# Design review: an antibody Fv against the DTX1 WWE domain

Target, the WWE domain of human E3 ubiquitin-protein ligase DTX1: NFYDPSSAPGKGIVWEWENDGGAWTAYDMDICITIQNAYEKQHPWLDLSSLGFCYLIYFNSMSQMNRQTRRRRRLRR

Starting Fv, with heavy (HC) and light (LC) chains each numbered sequentially: VH: QVQLVQSGAEVKKPGASVKVSCKAFGYTFTLFYMHWVRQAPGQGLEWVGWINPRNGNTNYAQKFQGRVTMTRDTSISTAYMELSRLRSDDTAVYYCARPYLFSPALAIWGQGTMVTVSS VL: DIQMTQSPSSVSASVGDRVTIACRASESIYEFLNWYQQRPGKAPQLLIYAADFLHSGVPSRFSGSGSGTDFTLTINSLQPEDFATYYCQQYENNKHTFGGGTKLEIK

Predicted complex (target, then binder):
Amino acid sequence: NFYDPSSAPGKGIVWEWENDGGAWTAYDMDICITIQNAYEKQHPWLDLSSLGFCYLIYFNSMSQMNRQTRRRRRLRR
Amino acid sequence: QVQLVQSGAEVKKPGASVKVSCKAFGYTFTLFYMHWVRQAPGQGLEWVGWINPRNGNTNYAQKFQGRVTMTRDTSISTAYMELSRLRSDDTAVYYCARPYLFSPALAIWGQGTMVTVSS
Amino acid sequence: DIQMTQSPSSVSASVGDRVTIACRASESIYEFLNWYQQRPGKAPQLLIYAADFLHSGVPSRFSGSGSGTDFTLTINSLQPEDFATYYCQQYENNKHTFGGGTKLEIK
Repeated sequence: NFYDPSSAPGKGIVWEWENDGGAWTAYDMDICITIQNAYEKQHPWLDLSSLGFCYLIYFNSMSQMNRQTRRRRRLRR
Repeated sequence: QVQLVQSGAEVKKPGASVKVSCKAFGYTFTLFYMHWVRQAPGQGLEWVGWINPRNGNTNYAQKFQGRVTMTRDTSISTAYMELSRLRSDDTAVYYCARPYLFSPALAIWGQGTMVTVSS
Repeated sequence: DIQMTQSPSSVSASVGDRVTIACRASESIYEFLNWYQQRPGKAPQLLIYAADFLHSGVPSRFSGSGSGTDFTLTINSLQPEDFATYYCQQYENNKHTFGGGTKLEIK
């Protein structure tokens, strides 16, 4: 099973992105779990478009990029 | 083990409809889009569309708009593709396919369902 | 719509050869391109995703390169099992357009 619901939420790990106002917005639970799984497998990035979201997650720069606009935003754990 | 198992071959007459099923095993069905791709005999691959099994939203290639309907039944982890008003040039193998963990690249493919449309 | 053009449409080569297959997009697709291998009578198999990342289990003799509009699949030291048809596929616009395919045949 690629999806482990006990991973990120069970450990209190939440992934967030920085919005235009400088505040941090949490990803939905399913997205957090997906991001955490890719991070733990040490893949350098994750393309969320397989889940219907037009964003790429880059772990080496801790950033989110919108696939259509190419706009980057900061990411944190 | 992750796999996709499709329904058996179909023979249809022009003007009829066909509904192909794709049952998912070994993963949480609602976490990944399901894609459909077809291949006419001796021809290349042609993307038909995708369905988001979580909410049922779909995206179809323009060529199939108005003739294709993709649905799913989450209780049995099964996706469906129905193609209506069949023509002889719809004769093809129809594949379901699921994205890879990190990318929308199609990593898991069903065995294919041959649909033959003849008079 | 984004159109994908593969060249050549077929190529003959010998075991041990190096083969290069090209794929061109009608507009920039950045790195959003995959390569698939299809043996006769079989479903396609993913080889390369995101232009140059090797899918798990794919031999290192396969490599991908390119970005924007021009992409290349390279097979070093061809093996008998590599004689198949190869497809590129773009996914930049959330629609998945395949190239026309390149058939690699034994010489």

None of these binders has been made or assayed; all structures and binding effects are computed predictions.

## CDR-L3 and the heavy-chain loops

Step 1 is LC p.Tyr91His, at a tyrosine that lies against target Arg67 and shares a backbone hydrogen bond with it. The variant, set against the starting design, is a weaker predicted binder. Histidine keeps that bond and adds another, but loses the packing, which may matter more.

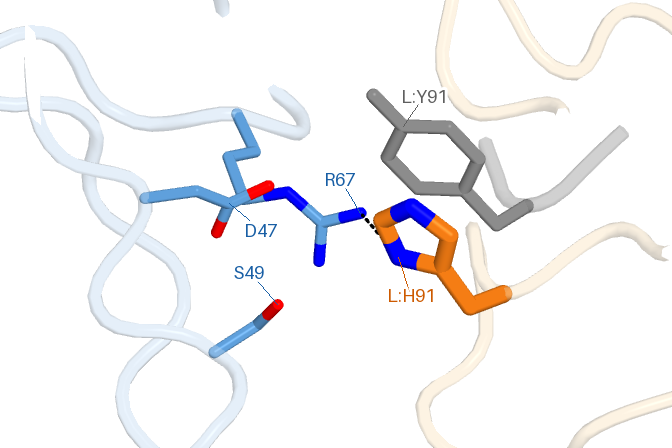
LC p.Tyr91His (old side chain gray, new orange) beside target Asp47, Ser49 and Arg67 (blue). Dashes in these pictures mark polar contacts in a single prediction; a bond that most other predictions lack is treated as absent in the text.

Step 2, HC p.Asn52Ile, replaces a CDR-H2 asparagine with no stable target contact. It is likely a setback. Isoleucine only grazes target Gly52, apparently too little to offset CDR-H3 contacts lost at target Lys41 and Ser50.

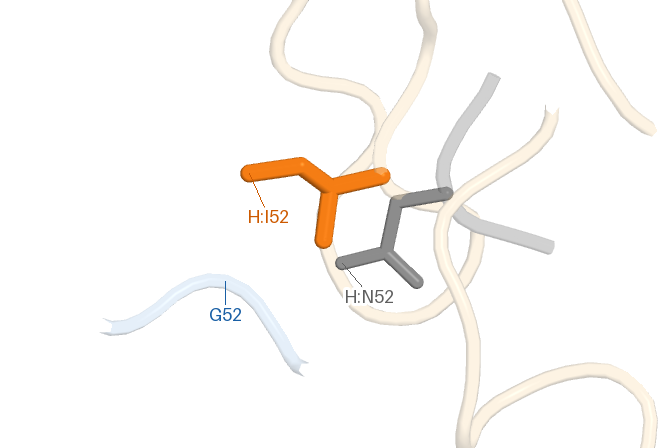
HC p.Asn52Ile beside target Gly52.

Step 3 is HC p.Phe102Leu in CDR-H3, where the ring rests on target Ala38, Lys41 and His43. Against the starting design, the variant loses on predicted affinity. Leucine keeps the backbone bond to target Asp47 and touches His43 and Leu46, but seems too small to reach the helix carrying Ala38 and Lys41.

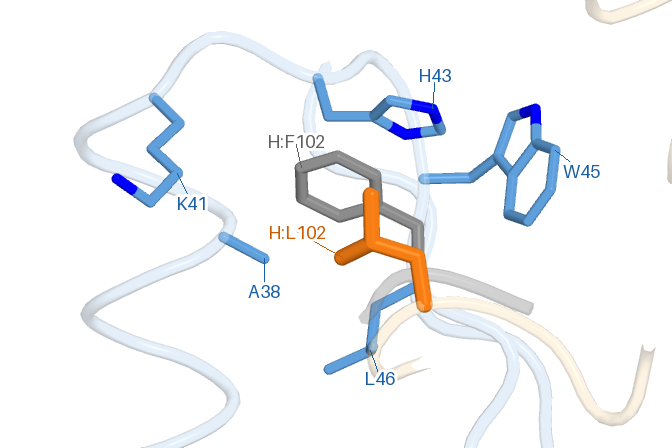
HC p.Phe102Leu among target Ala38, Lys41, His43 and Leu46.

Step 4 is HC p.Leu31Arg/p.Tyr33Val in CDR-H1. The leucine touches target Tyr3; the tyrosine covers target Leu51 and Gly52 and bonds backbone to backbone with Ser50. With this pair, modelled association seems to improve, making it the current lead. Arginine now meets target Leu51, while valine preserves the backbone bond, which needs no ring. Neither substitution can be credited separately.

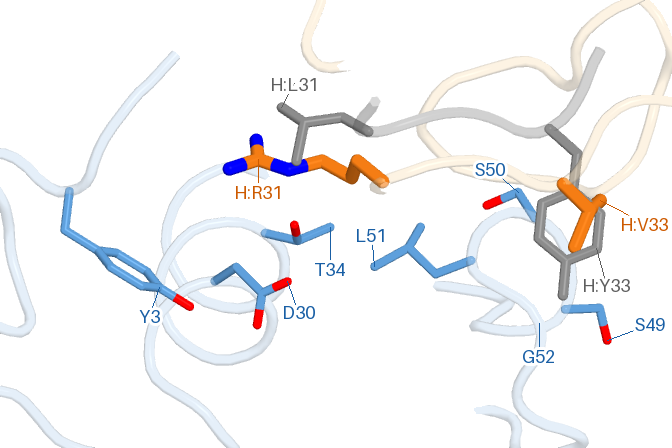
HC p.Leu31Arg/p.Tyr33Val with target Tyr3, Ser50, Leu51 and Gly52.

Step 5, HC p.Arg54Phe, replaces a CDR-H2 arginine salt-bridged to target Asp30. What it does is reduce predicted binding. Phenylalanine hardly reaches the aspartate, and losing the charge pair is the probable cost.

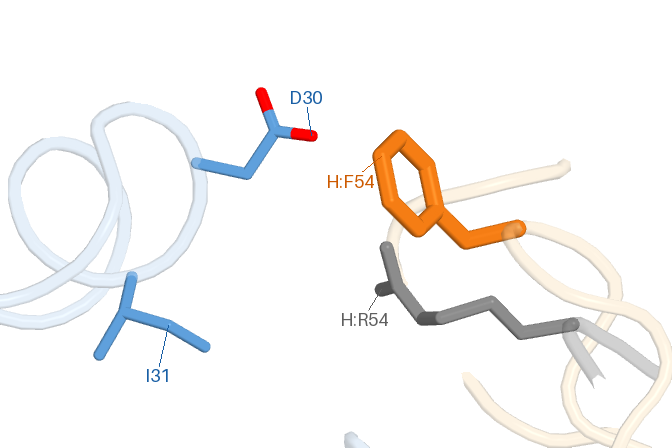
HC p.Arg54Phe near target Asp30 and Ile31.

Step 6 is HC p.Ser103Ala, at a CDR-H3 serine against target Trp45. The variant is a stronger predicted binder than the current lead and replaces it. Alanine stays on the tryptophan and gains a backbone hydrogen bond to target Ser50; a small side chain may help the loop settle there.

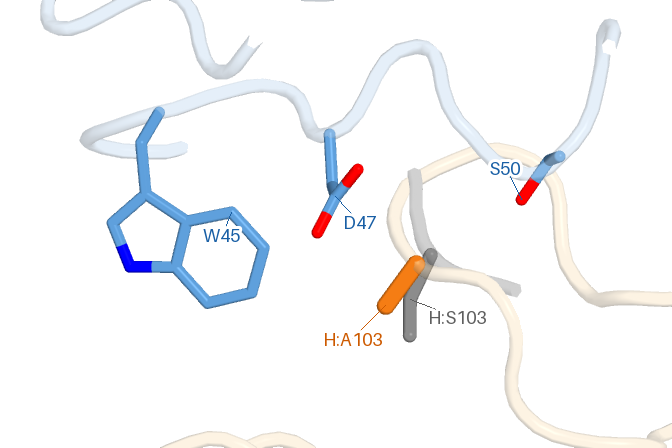
HC p.Ser103Ala with target Trp45, Asp47 and Ser50.

Step 7 repeats HC p.Asn52Ile, with the asparagine now brushing target Leu51 and Gly52. It is likely a slight improvement and is carried forward. Isoleucine now sits against Gly52. The contrast with step 2 may reflect room left by removing HC Tyr33, which covered that glycine.

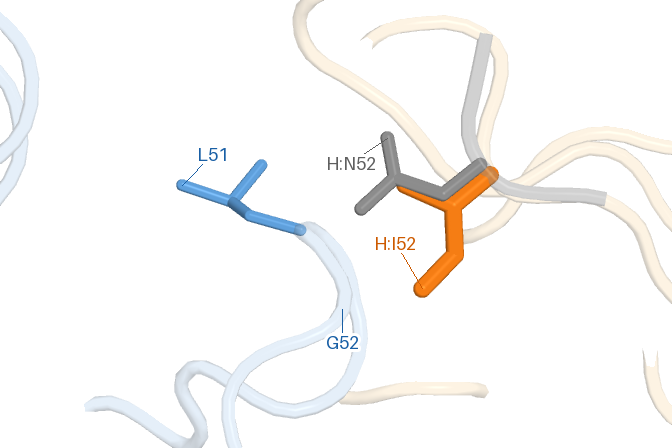
HC p.Asn52Ile beside target Leu51 and Gly52.

## Around target Trp45 and Gly52

Step 8, HC p.Ala103Thr, enlarges the alanine lying on target Trp45. Against the current lead, the variant loses on predicted affinity. Threonine still touches the tryptophan, but LC Phe53 leaves target His43, suggesting that the branched side chain crowds this patch.

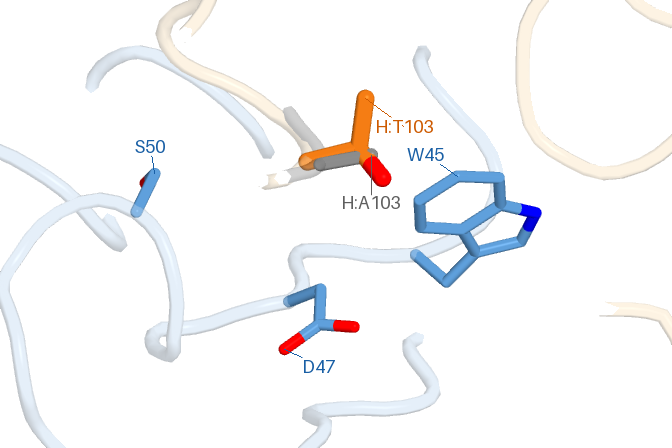
HC p.Ala103Thr with target Trp45, Asp47 and Ser50.

Step 9 is HC p.Ile52His/LC p.Ala50Leu, at residues touching target Gly52 and Trp45 respectively. With both, modelled association seems to deteriorate sharply. Histidine keeps its glycine contact and bonds to the target Leu51 backbone, while the CDR-L2 leucine meets target His43 instead of Trp45. Excess bulk beside the tryptophan is plausible, though neither substitution is isolated.

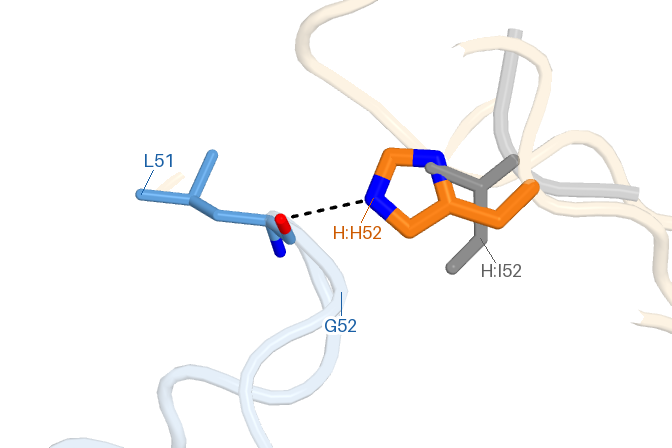
HC p.Ile52His beside target Leu51 and Gly52.

## Around target Arg67 and Leu51

Step 10 is HC p.Ile52Gln/LC p.Phe32Gln. The isoleucine contacts target Gly52, and the CDR-L1 phenylalanine contacts target Leu56 and Arg67. The pair basically leaves predicted binding as it was and is not kept. HC Gln52 stays on the glycine and bonds to the target Leu51 backbone, and LC Gln32 bonds to target Arg67, perhaps compensating for the lost ring.

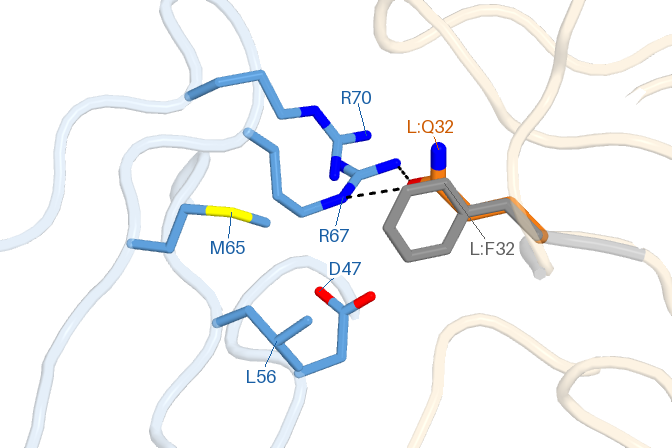
LC p.Phe32Gln with target Leu56, Met65 and Arg67.

Step 11, LC p.Glu92Asp, shortens a CDR-L3 glutamate that skims target Arg67. Set against the current lead, the variant is an equivalent predicted binder, so the lead stands. Aspartate retains the charge and gains a backbone hydrogen bond to Arg67, apparently worth little.

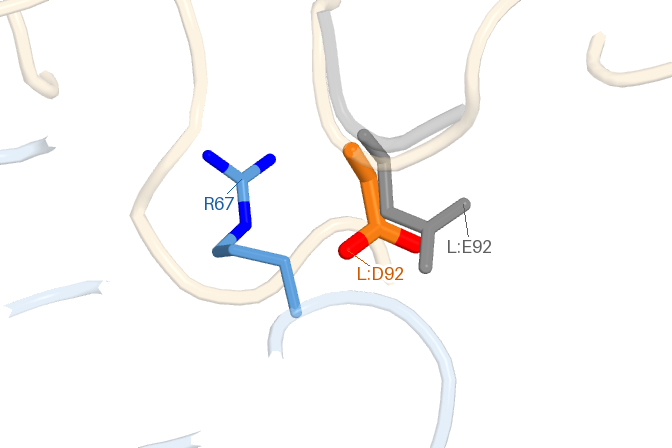
LC p.Glu92Asp beside target Arg67.

Step 12 is HC p.Arg54Trp/p.Tyr100His. The arginine by now bonds to the target Leu51 backbone and leans on target Phe53; the CDR-H3 tyrosine scarcely meets target Ser50. The pair is likely a setback. Histidine gains a backbone bond to Ser50 as HC Leu101 loses its own, and tryptophan keeps only the packing. As in step 5, arginine's polar contact may be missed, although the pairing prevents attribution.

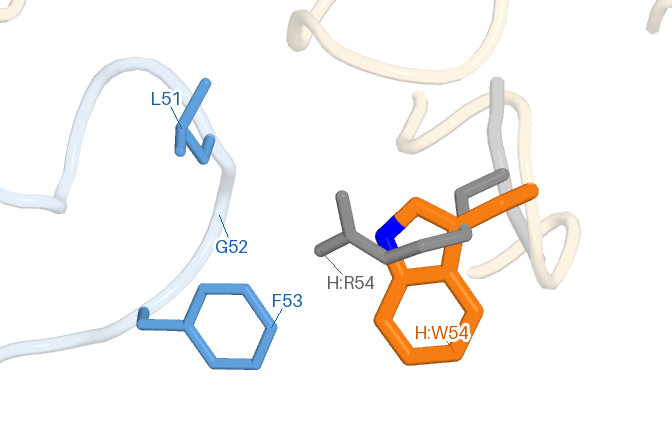
HC p.Arg54Trp with target Leu51, Gly52 and Phe53.

Step 13, LC p.Glu92Leu, returns to the glutamate at the edge of target Arg67. The variant loses to the current lead on predicted affinity. Leucine makes a backbone bond to Arg67 just as aspartate does, so the difference may be the missing negative charge near the arginine.

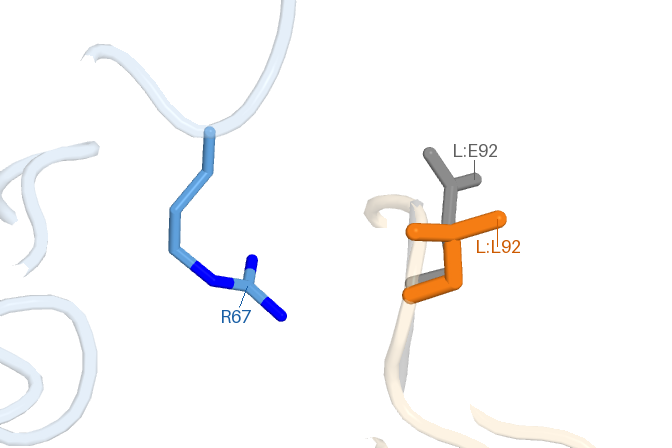
LC p.Glu92Leu beside target Arg67.

## The light-chain aromatics, CDR-H1 and CDR-H3

Step 14 is LC p.Tyr30Glu/p.Phe53Tyr. The CDR-L1 tyrosine rests on target Arg70, and the CDR-L2 phenylalanine spans target His43, Pro44 and Trp45. With these substitutions, modelled association seems to hold, and the lead is unchanged. Glutamate forms a salt bridge with Arg70, and the new tyrosine adds a hydrogen bond to Trp45. LC Tyr91 stops packing against target Arg67, possibly cancelling those gains.

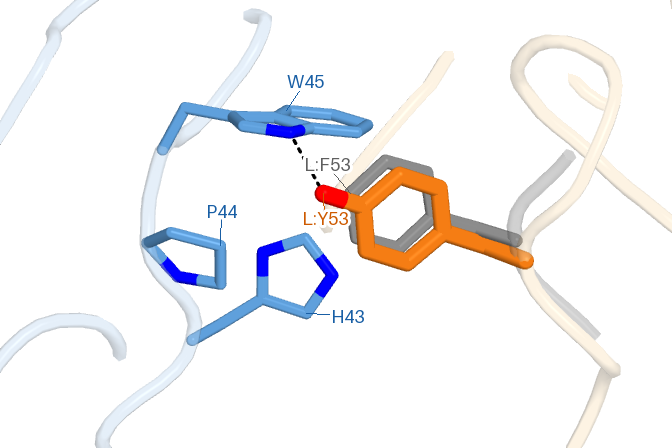
LC p.Phe53Tyr with target His43, Pro44 and Trp45.

Step 15, HC p.Phe32Tyr, adds a hydroxyl to a CDR-H1 ring on target Leu51. It basically leaves predicted binding unchanged and is not adopted. Tyrosine also reaches target Ser50, but the shared ring probably does the useful work.

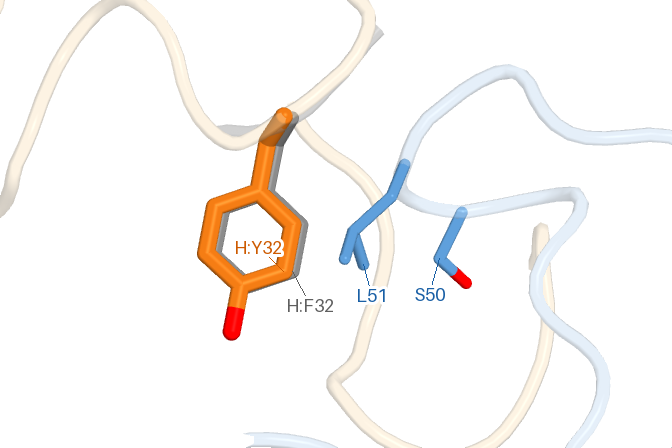
HC p.Phe32Tyr beside target Ser50 and Leu51.

Step 16 is HC p.Met34Ile, at a CDR-H1 residue without lasting target contact. The variant is computed to be an equivalent binder to the current lead, which stays. Isoleucine does not engage the target either, consistent with a position outside the interface.

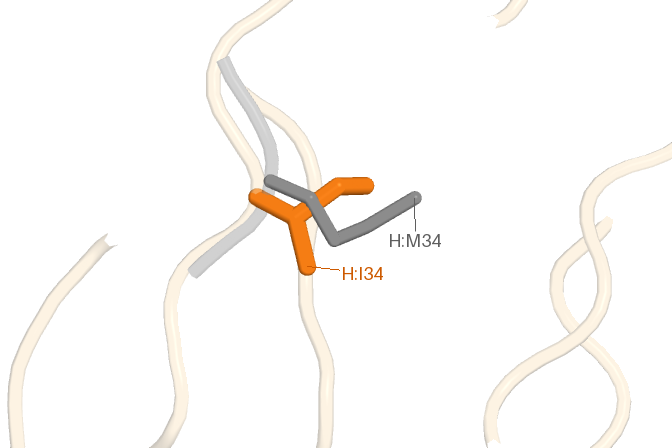
HC p.Met34Ile, with no target residue near enough to draw.

Step 17, LC p.Phe32Val, removes the ring contacting target Leu56 and Arg67. It is likely a setback. Valine holds neither residue, presumably being too short and, unlike the glutamine of step 10, unable to offer a side-chain hydrogen bond.

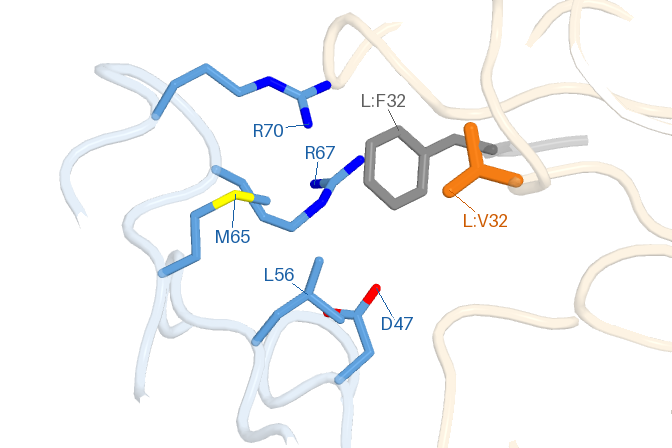
LC p.Phe32Val with target Leu56, Met65 and Arg67.

Step 18, HC p.Ala103Ser, restores serine where alanine touches target Trp45. Against the current lead, the variant ties on predicted affinity, and alanine stays. Serine keeps the same contact. Alanine's advantage in step 6 thus appears to depend on context, perhaps on the backbone bond to target Ser50 that disappears in step 7.

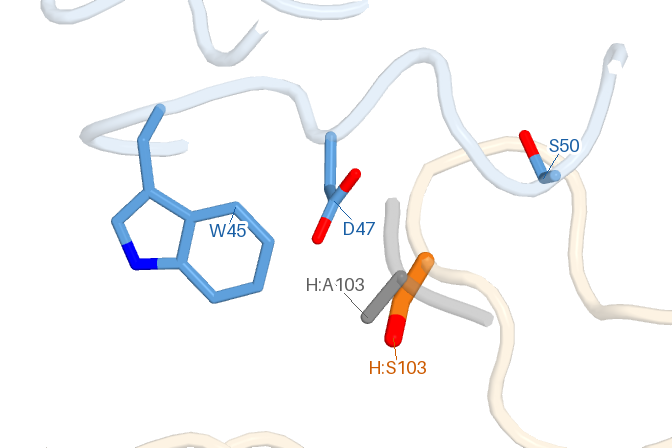
HC p.Ala103Ser with target Trp45, Asp47 and Ser50.

## The whole interface

The best design carries HC p.Leu31Arg/p.Tyr33Val/p.Asn52Ile/p.Ser103Ala and an unchanged LC. It is predicted to bind far better than the start, with a confidently modelled interface.

Final sequence: VH: QVQLVQSGAEVKKPGASVKVSCKAFGYTFTRFVMHWVRQAPGQGLEWVGWIIPRNGNTNYAQKFQGRVTMTRDTSISTAYMELSRLRSDDTAVYYCARPYLFAPALAIWGQGTMVTVSS VL: DIQMTQSPSSVSASVGDRVTIACRASESIYEFLNWYQQRPGKAPQLLIYAADFLHSGVPSRFSGSGSGTDFTLTINSLQPEDFATYYCQQYENNKHTFGGGTKLEIK

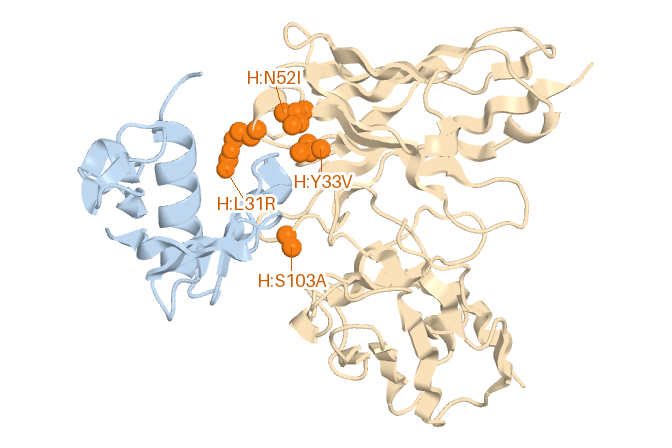
The final complex, with the target pale blue, the binder pale orange and substituted side chains as orange spheres.

The predictions favor an interface anchored by backbone bonds from HC Val33 to target Ser50 and from HC Phe102 to target Asp47, with the latter's ring reaching the target helix. Around target Trp45, they favor the aromatics LC Tyr49 and LC Phe53 alongside small residues: alanine or serine at HC 103 and, less certainly, alanine at LC 50.

Near target Leu51 and Gly52, they favor HC Arg31 together with HC Val33, a ring at HC 32 and arginine at HC 54. HC Ile52 helps slightly, and only after the other retained substitutions. Target Arg67 appears best served by LC Tyr91, an acid at LC 92, and a ring or possibly a hydrogen-bonding side chain at LC 32.

They disfavor smaller aliphatic replacements for HC Phe102 or LC Phe32, added bulk beside target Trp45, and hydrophobic replacements for HC Arg54 or LC Glu92. An extra hydrogen bond or salt bridge does not reliably improve predicted binding.